# Designing a nanobody against a clostridial glutamate decarboxylase

The target is a glutamate decarboxylase from Clostridia, possibly just one domain of it: MWTVIYIASDKETALKVEEAIRSEGFLVATREVMKSKRHGCYIEVIVPESEAQEAQNVILEKNL

The starting binder is a 121-residue nanobody: QVQLVESGGGLVQAGGSLRLSCTASGYTVSDLLVAWYRQAPGKERELVAAIVTDDYTKYADSVKGRFTISRDNTKNTVSLQMDSLKPEDTAVYYCNAIPLYTVSPELEEFWGQGTQVTVSS

Residues are numbered sequentially along each chain, not by an antibody scheme. All structures and outcomes here are computed, with nothing measured in a lab.

The site covers the target's first residues, the stretch from Gly25 to Met34, and nearby strands and helices. The binder's CDR3 loop pairs with the backbone of target Glu32 and Met34 and reaches Met1 and Trp2, while its CDR2 lies near target Arg22 and Leu27. Each step mutates the best design so far and is compared with it.

## The CDR3 loop and its neighbors

What does T102Y do in CDR3? It ranks worse and is dropped. Binder Thr102 forms backbone hydrogen bonds with target Glu32 and Met34 and rests against Val33. Tyrosine leans on Met34 but keeps only the Glu32 bond, so the ring may disturb the pairing.

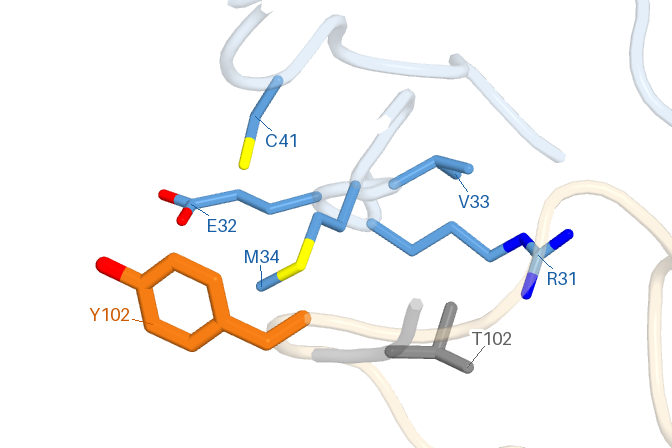
T102Y near target Arg31, Glu32, Val33 and Met34, with the old side chain gray, the new one orange and target residues blue. These views use one predicted model apiece and draw its polar contacts as dashes; the text goes by what most predictions agree on, which may be fewer bonds.

How does S104N fare, further along the loop? Predicted affinity is higher, and the mutation is kept. Serine only grazes target Arg31 and Val33, whereas Asn104 hydrogen-bonds to Arg31 through its backbone. Asparagine may suit a loop shape that presents this bond.

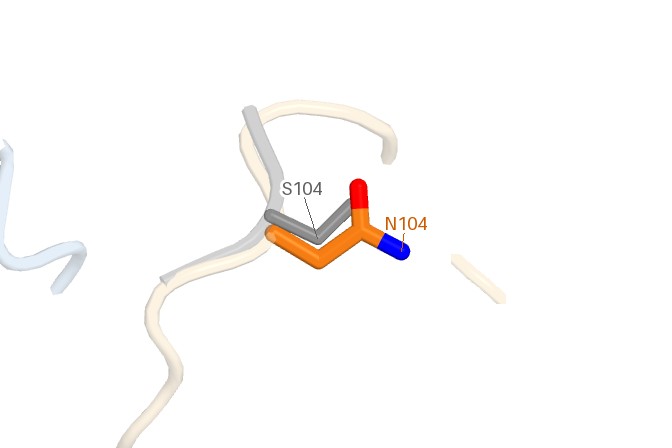
S104N, with no target residue close enough to draw.

What happens with K58W+V103T? The pair outperforms in silico and is carried forward. In CDR2, Trp58 still lies against target Leu27 but gives up lysine's hydrogen bond to Gly25 and salt bridge with Glu51. Binder Leu47 gains contact with target Pro48, while Thr103 loosens valine's hold on Met34. A broad ring plausibly suits this nonpolar patch, though the two mutations share the credit.

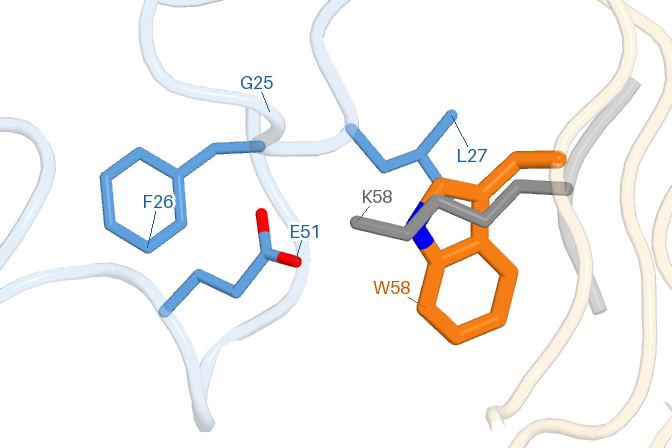
K58W beside target Gly25, Phe26, Leu27 and Glu51.

Does L33V+Y101F change the picture? The ranking is about the same, so the pair is not adopted. Val33 in CDR1 still meets target Trp2, and Phe101 still meets target Glu32. Both contacts survive a trimmed side chain.

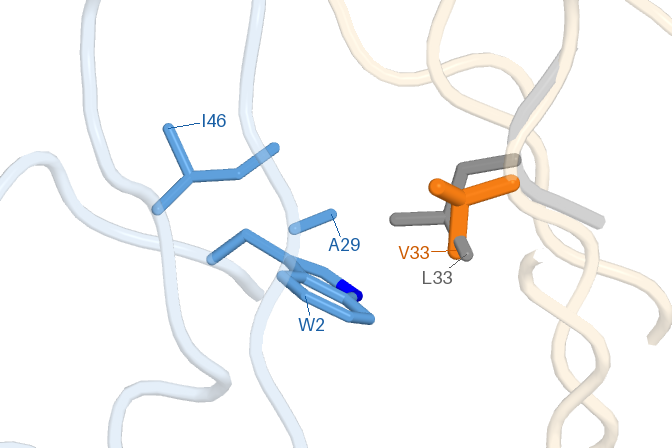
L33V near target Trp2, Ala29 and Ile46.

And T102N+L107Q? This is computed to be unfavorable and is discarded. Binder Leu107 nestles among target Trp2, Thr3, Arg31 and Ile46, but glutamine merely brushes Arg31. Asn102 also loses the backbone bonds to target Glu32 and Met34, so either mutation could be responsible.

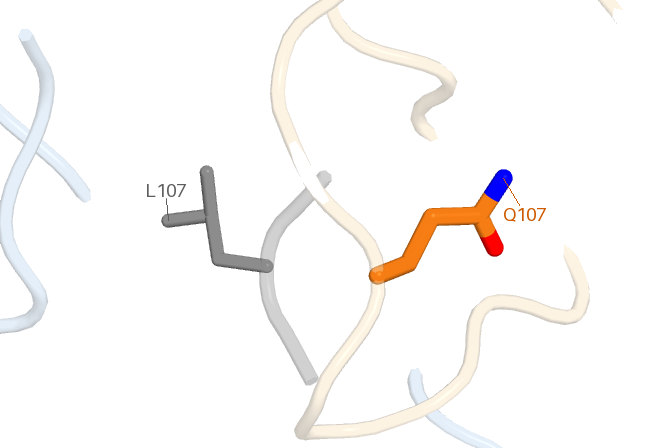
L107Q, with the old binder overlaid on the new pose and no target residue near enough to show.

## CDR2 and the target's N-terminus

What comes of Y56D+P105D? The design ranks worse and is set aside. Binder Tyr56 lies against target Arg22 and Leu27 and hydrogen-bonds to the backbone of Phe26 and Val28. Aspartate trades all this for a salt bridge with Arg22, close to the like charge of Glu18, which may cancel the benefit. Binder position 105 stays peripheral.

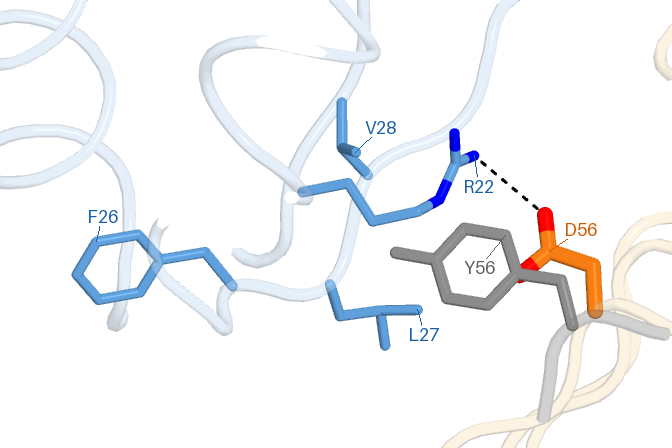
Y56D near target Arg22, Phe26, Leu27 and Val28.

How does W58R compare? Predicted affinity is lower, so tryptophan stays. Arginine keeps the contact with target Leu27 and restores the Glu51 salt bridge, but binder Leu47 and Ala50 part from target Pro48 and Leu27, respectively. This lone mutation suggests that nonpolar coverage is worth more here than a charge pair.

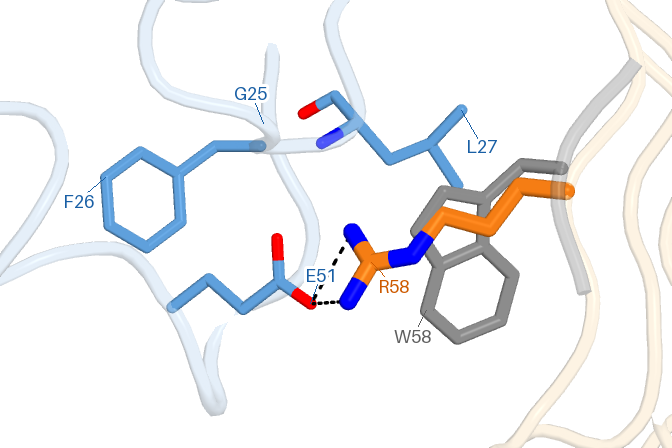
W58R beside target Gly25, Phe26, Leu27 and Glu51.

What about Y101F+E109R? It underperforms by a wide margin in silico and is rejected. Binder Glu109 rests against target Met1 and Trp2 and hydrogen-bonds to their backbone, while arginine finds no lasting contact. Its side chain cannot accept hydrogen bonds and may be repelled by the amino terminus. Since Y101F appeared earlier in a neutral pair, E109R is the likelier cause.

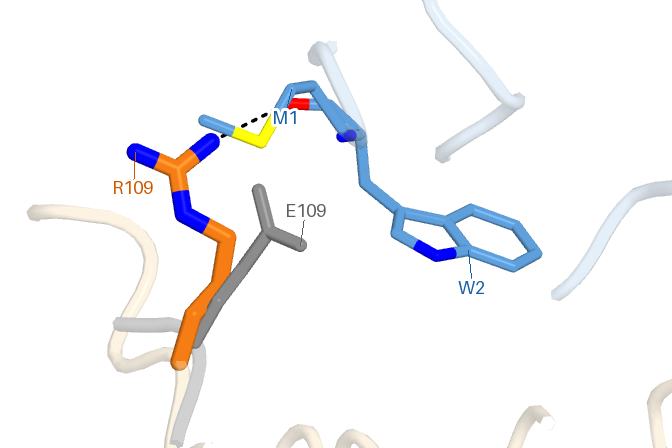
E109R near target Met1 and Trp2.

Where does V52L+W58L land? It ranks far worse and is not kept. Leu52, like valine, only skims the target around Ala29, and Leu58 still touches Leu27. However, binder Leu47 loses target Pro48, and binder Tyr56 loses its Phe26 bond and Leu27 contact. A smaller nonpolar residue may not replace the ring, though Leu52 could also shift CDR2.

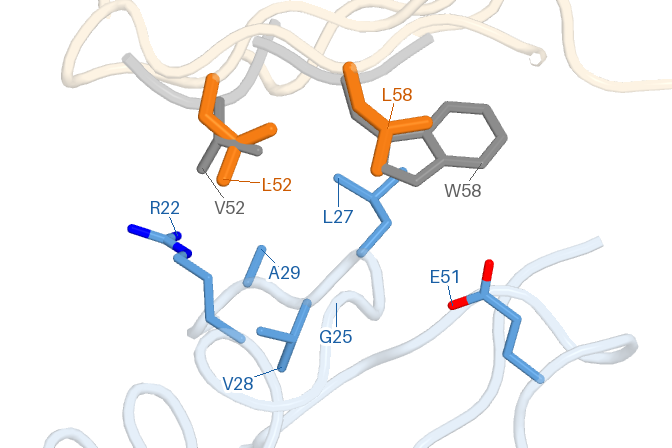
V52L+W58L near target Arg22, Leu27, Val28, Ala29 and Glu51.

## Along the target's Glu32 strand

What is the effect of L33F+T102V? Predicted affinity is much lower, and the pair is dropped. Binder Phe33 reaches beyond target Trp2 to Leu27, Ala29 and Ile46, and Val102 keeps threonine's contacts. Yet binder Tyr56, Asn104 and Leu107 lose contacts with target Leu27, Arg31 and Ile46, respectively. The larger ring may displace its neighbors, or threonine's hydroxyl may help shape the loop.

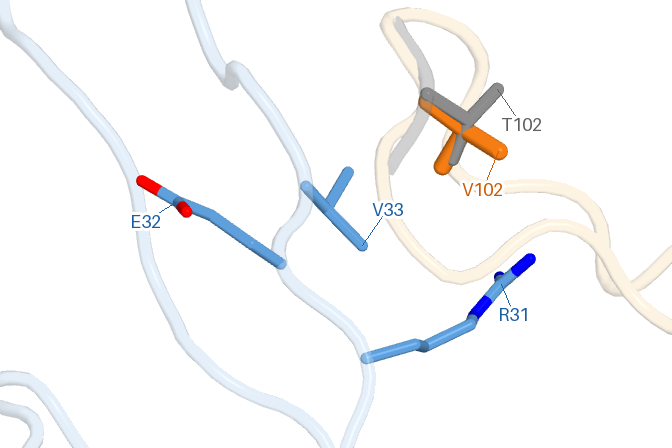
T102V beside target Arg31, Glu32 and Val33.

How does T102N+L107N turn out? It is computed to be unfavorable and is left behind. Binder Asn102 bonds to target Glu32 but no longer to Met34, and Asn107 leaves the surface that leucine covered. As with glutamine, a polar amide seems poorly matched to target Trp2 and Ile46, but T102N again clouds the comparison.

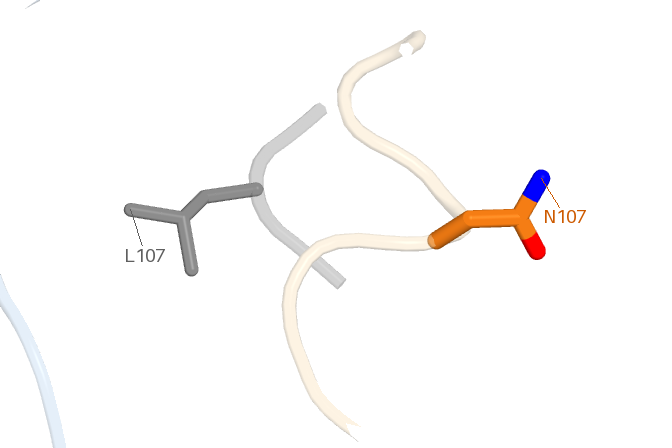
L107N, with the old binder superposed on the new pose and no target residue within drawing range.

What follows from L100Y+T102Y? The design ranks much worse and is discarded. Both tyrosines keep their backbone bonds to the target strand, but binder Asn104 loses its bond to target Arg31, and binder Glu109 and Trp111 lose contacts with Met1. The bulky rings may be accommodated at the expense of the rest of the loop.

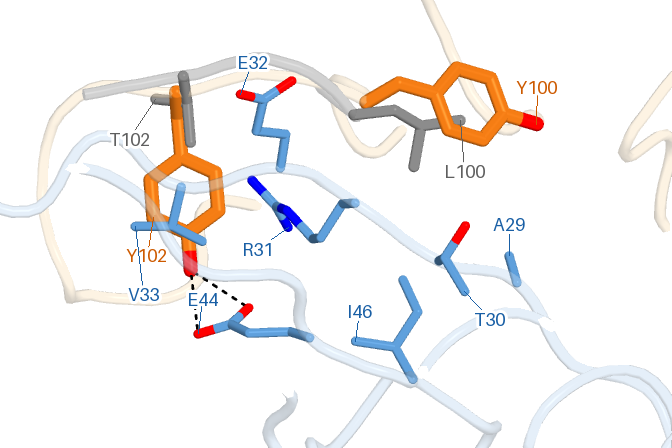
L100Y+T102Y near target Thr30, Arg31, Glu32, Val33 and Ile46.

## Around target Ala29, Trp2 and Arg31

What does T53N+N96L bring? Predicted affinity is higher, and both mutations are carried forward. Binder Thr53 has no consistent contact, whereas Asn53 sits against target Ala29 and hydrogen-bonds to Thr30, including its backbone. Binder Val52 also settles onto Ala29, although Tyr56 loses its backbone partners and Leu27. Leu96, like asparagine, only grazes target Trp2. The new polar anchor is a plausible explanation, but it is not tested alone.

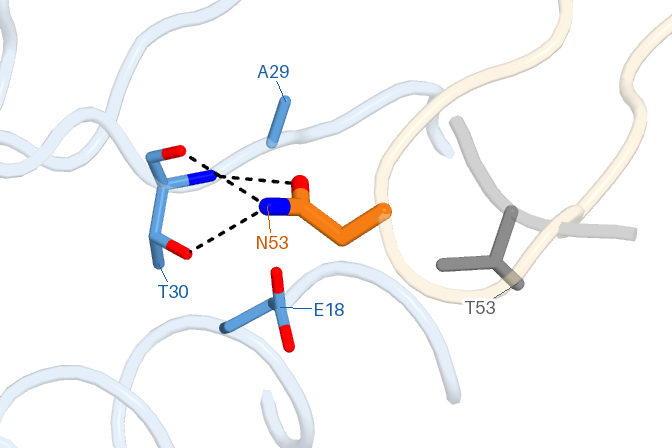
T53N near target Glu18, Ala29 and Thr30, with the old binder overlaid on the new pose.

How does L33M+L96W perform? It underperforms in silico and is not retained. Binder Met33 adds a contact with target Ala29 and Trp96 presses on target Trp2, but binder Leu47 loses target Pro48. Extra bulk around Trp2 may nudge the binder out of place.

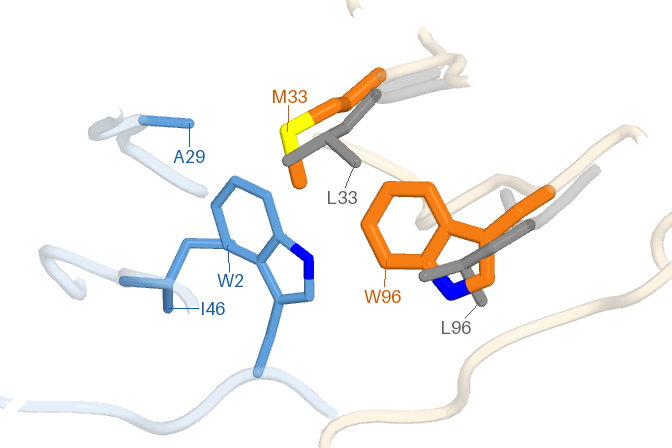
L33M+L96W around target Trp2, Ala29 and Ile46.

Does L96M+E106S make a difference? Predicted affinity is essentially unchanged, and the best design so far stands. Binder Met96 meets target Trp2 more fully than leucine does, and the backbone of Ser106 bonds to target Arg31, which glutamate only brushes. Lost contacts with target Met1, Pro48 and Ala29 may offset these gains.

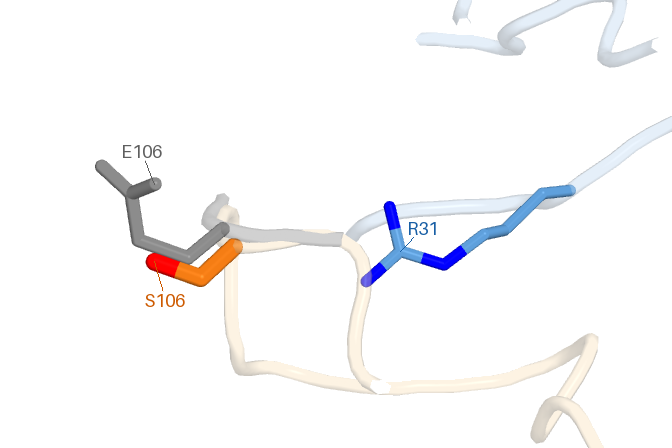
E106S beside target Arg31.

And what of L107M? It ranks about level, so leucine remains. Methionine keeps the contacts with target Trp2, Thr3 and Ile46 but releases Arg31, which forms a salt bridge with binder Glu108. Another flexible nonpolar side chain appears to serve here.

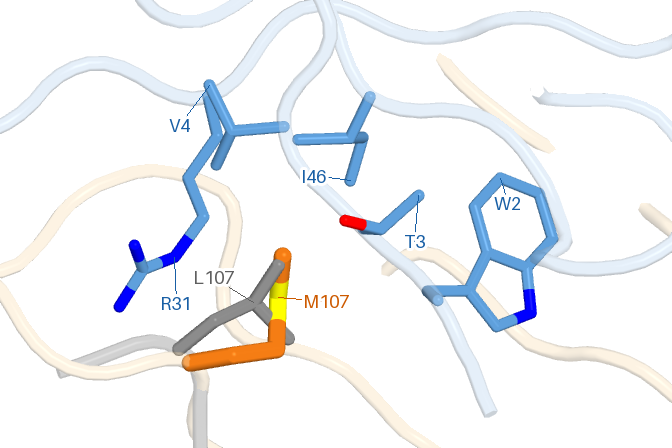
L107M among target Trp2, Thr3, Val4, Arg31 and Ile46.

## The whole interface

The best design overall carries T53N+K58W+N96L+V103T+S104N. It ranks far better than the start, and its interface is confidently predicted.

Its sequence is: QVQLVESGGGLVQAGGSLRLSCTASGYTVSDLLVAWYRQAPGKERELVAAIVNDDYTWYADSVKGRFTISRDNTKNTVSLQMDSLKPEDTAVYYCLAIPLYTTNPELEEFWGQGTQVTVSS

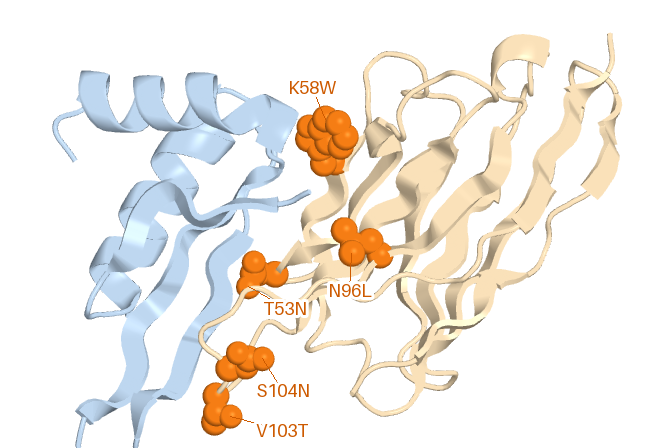
The final complex, with the target pale blue, the binder pale orange and side chains that differ from the start as orange spheres.

## What this target wants

Along target Arg31 to Met34, the predictions favor backbone hydrogen bonds from binder residues 100, 102 and 104, with asparagine at 104 and threonine at 102. Every design replacing Thr102 ranks worse, though only tyrosine is tested alone.

Around target Trp2 and Ile46, they favor moderate nonpolar side chains: binder Leu33, Ile98, and leucine or methionine at 107. Binder Glu109 supplies an acidic partner for the backbone of target Met1 and Trp2.

In CDR2, they favor Trp58 over target Leu27, Tyr56 against target Arg22, and Asn53 reaching target Thr30.

The changes to avoid, judging mostly from paired mutations, are added bulk at binder positions 33, 100 and 102, polar amides at 107, a positive charge at 109, and trading a CDR2 ring for a salt bridge. A new contact can come with lower predicted affinity when others are lost nearby.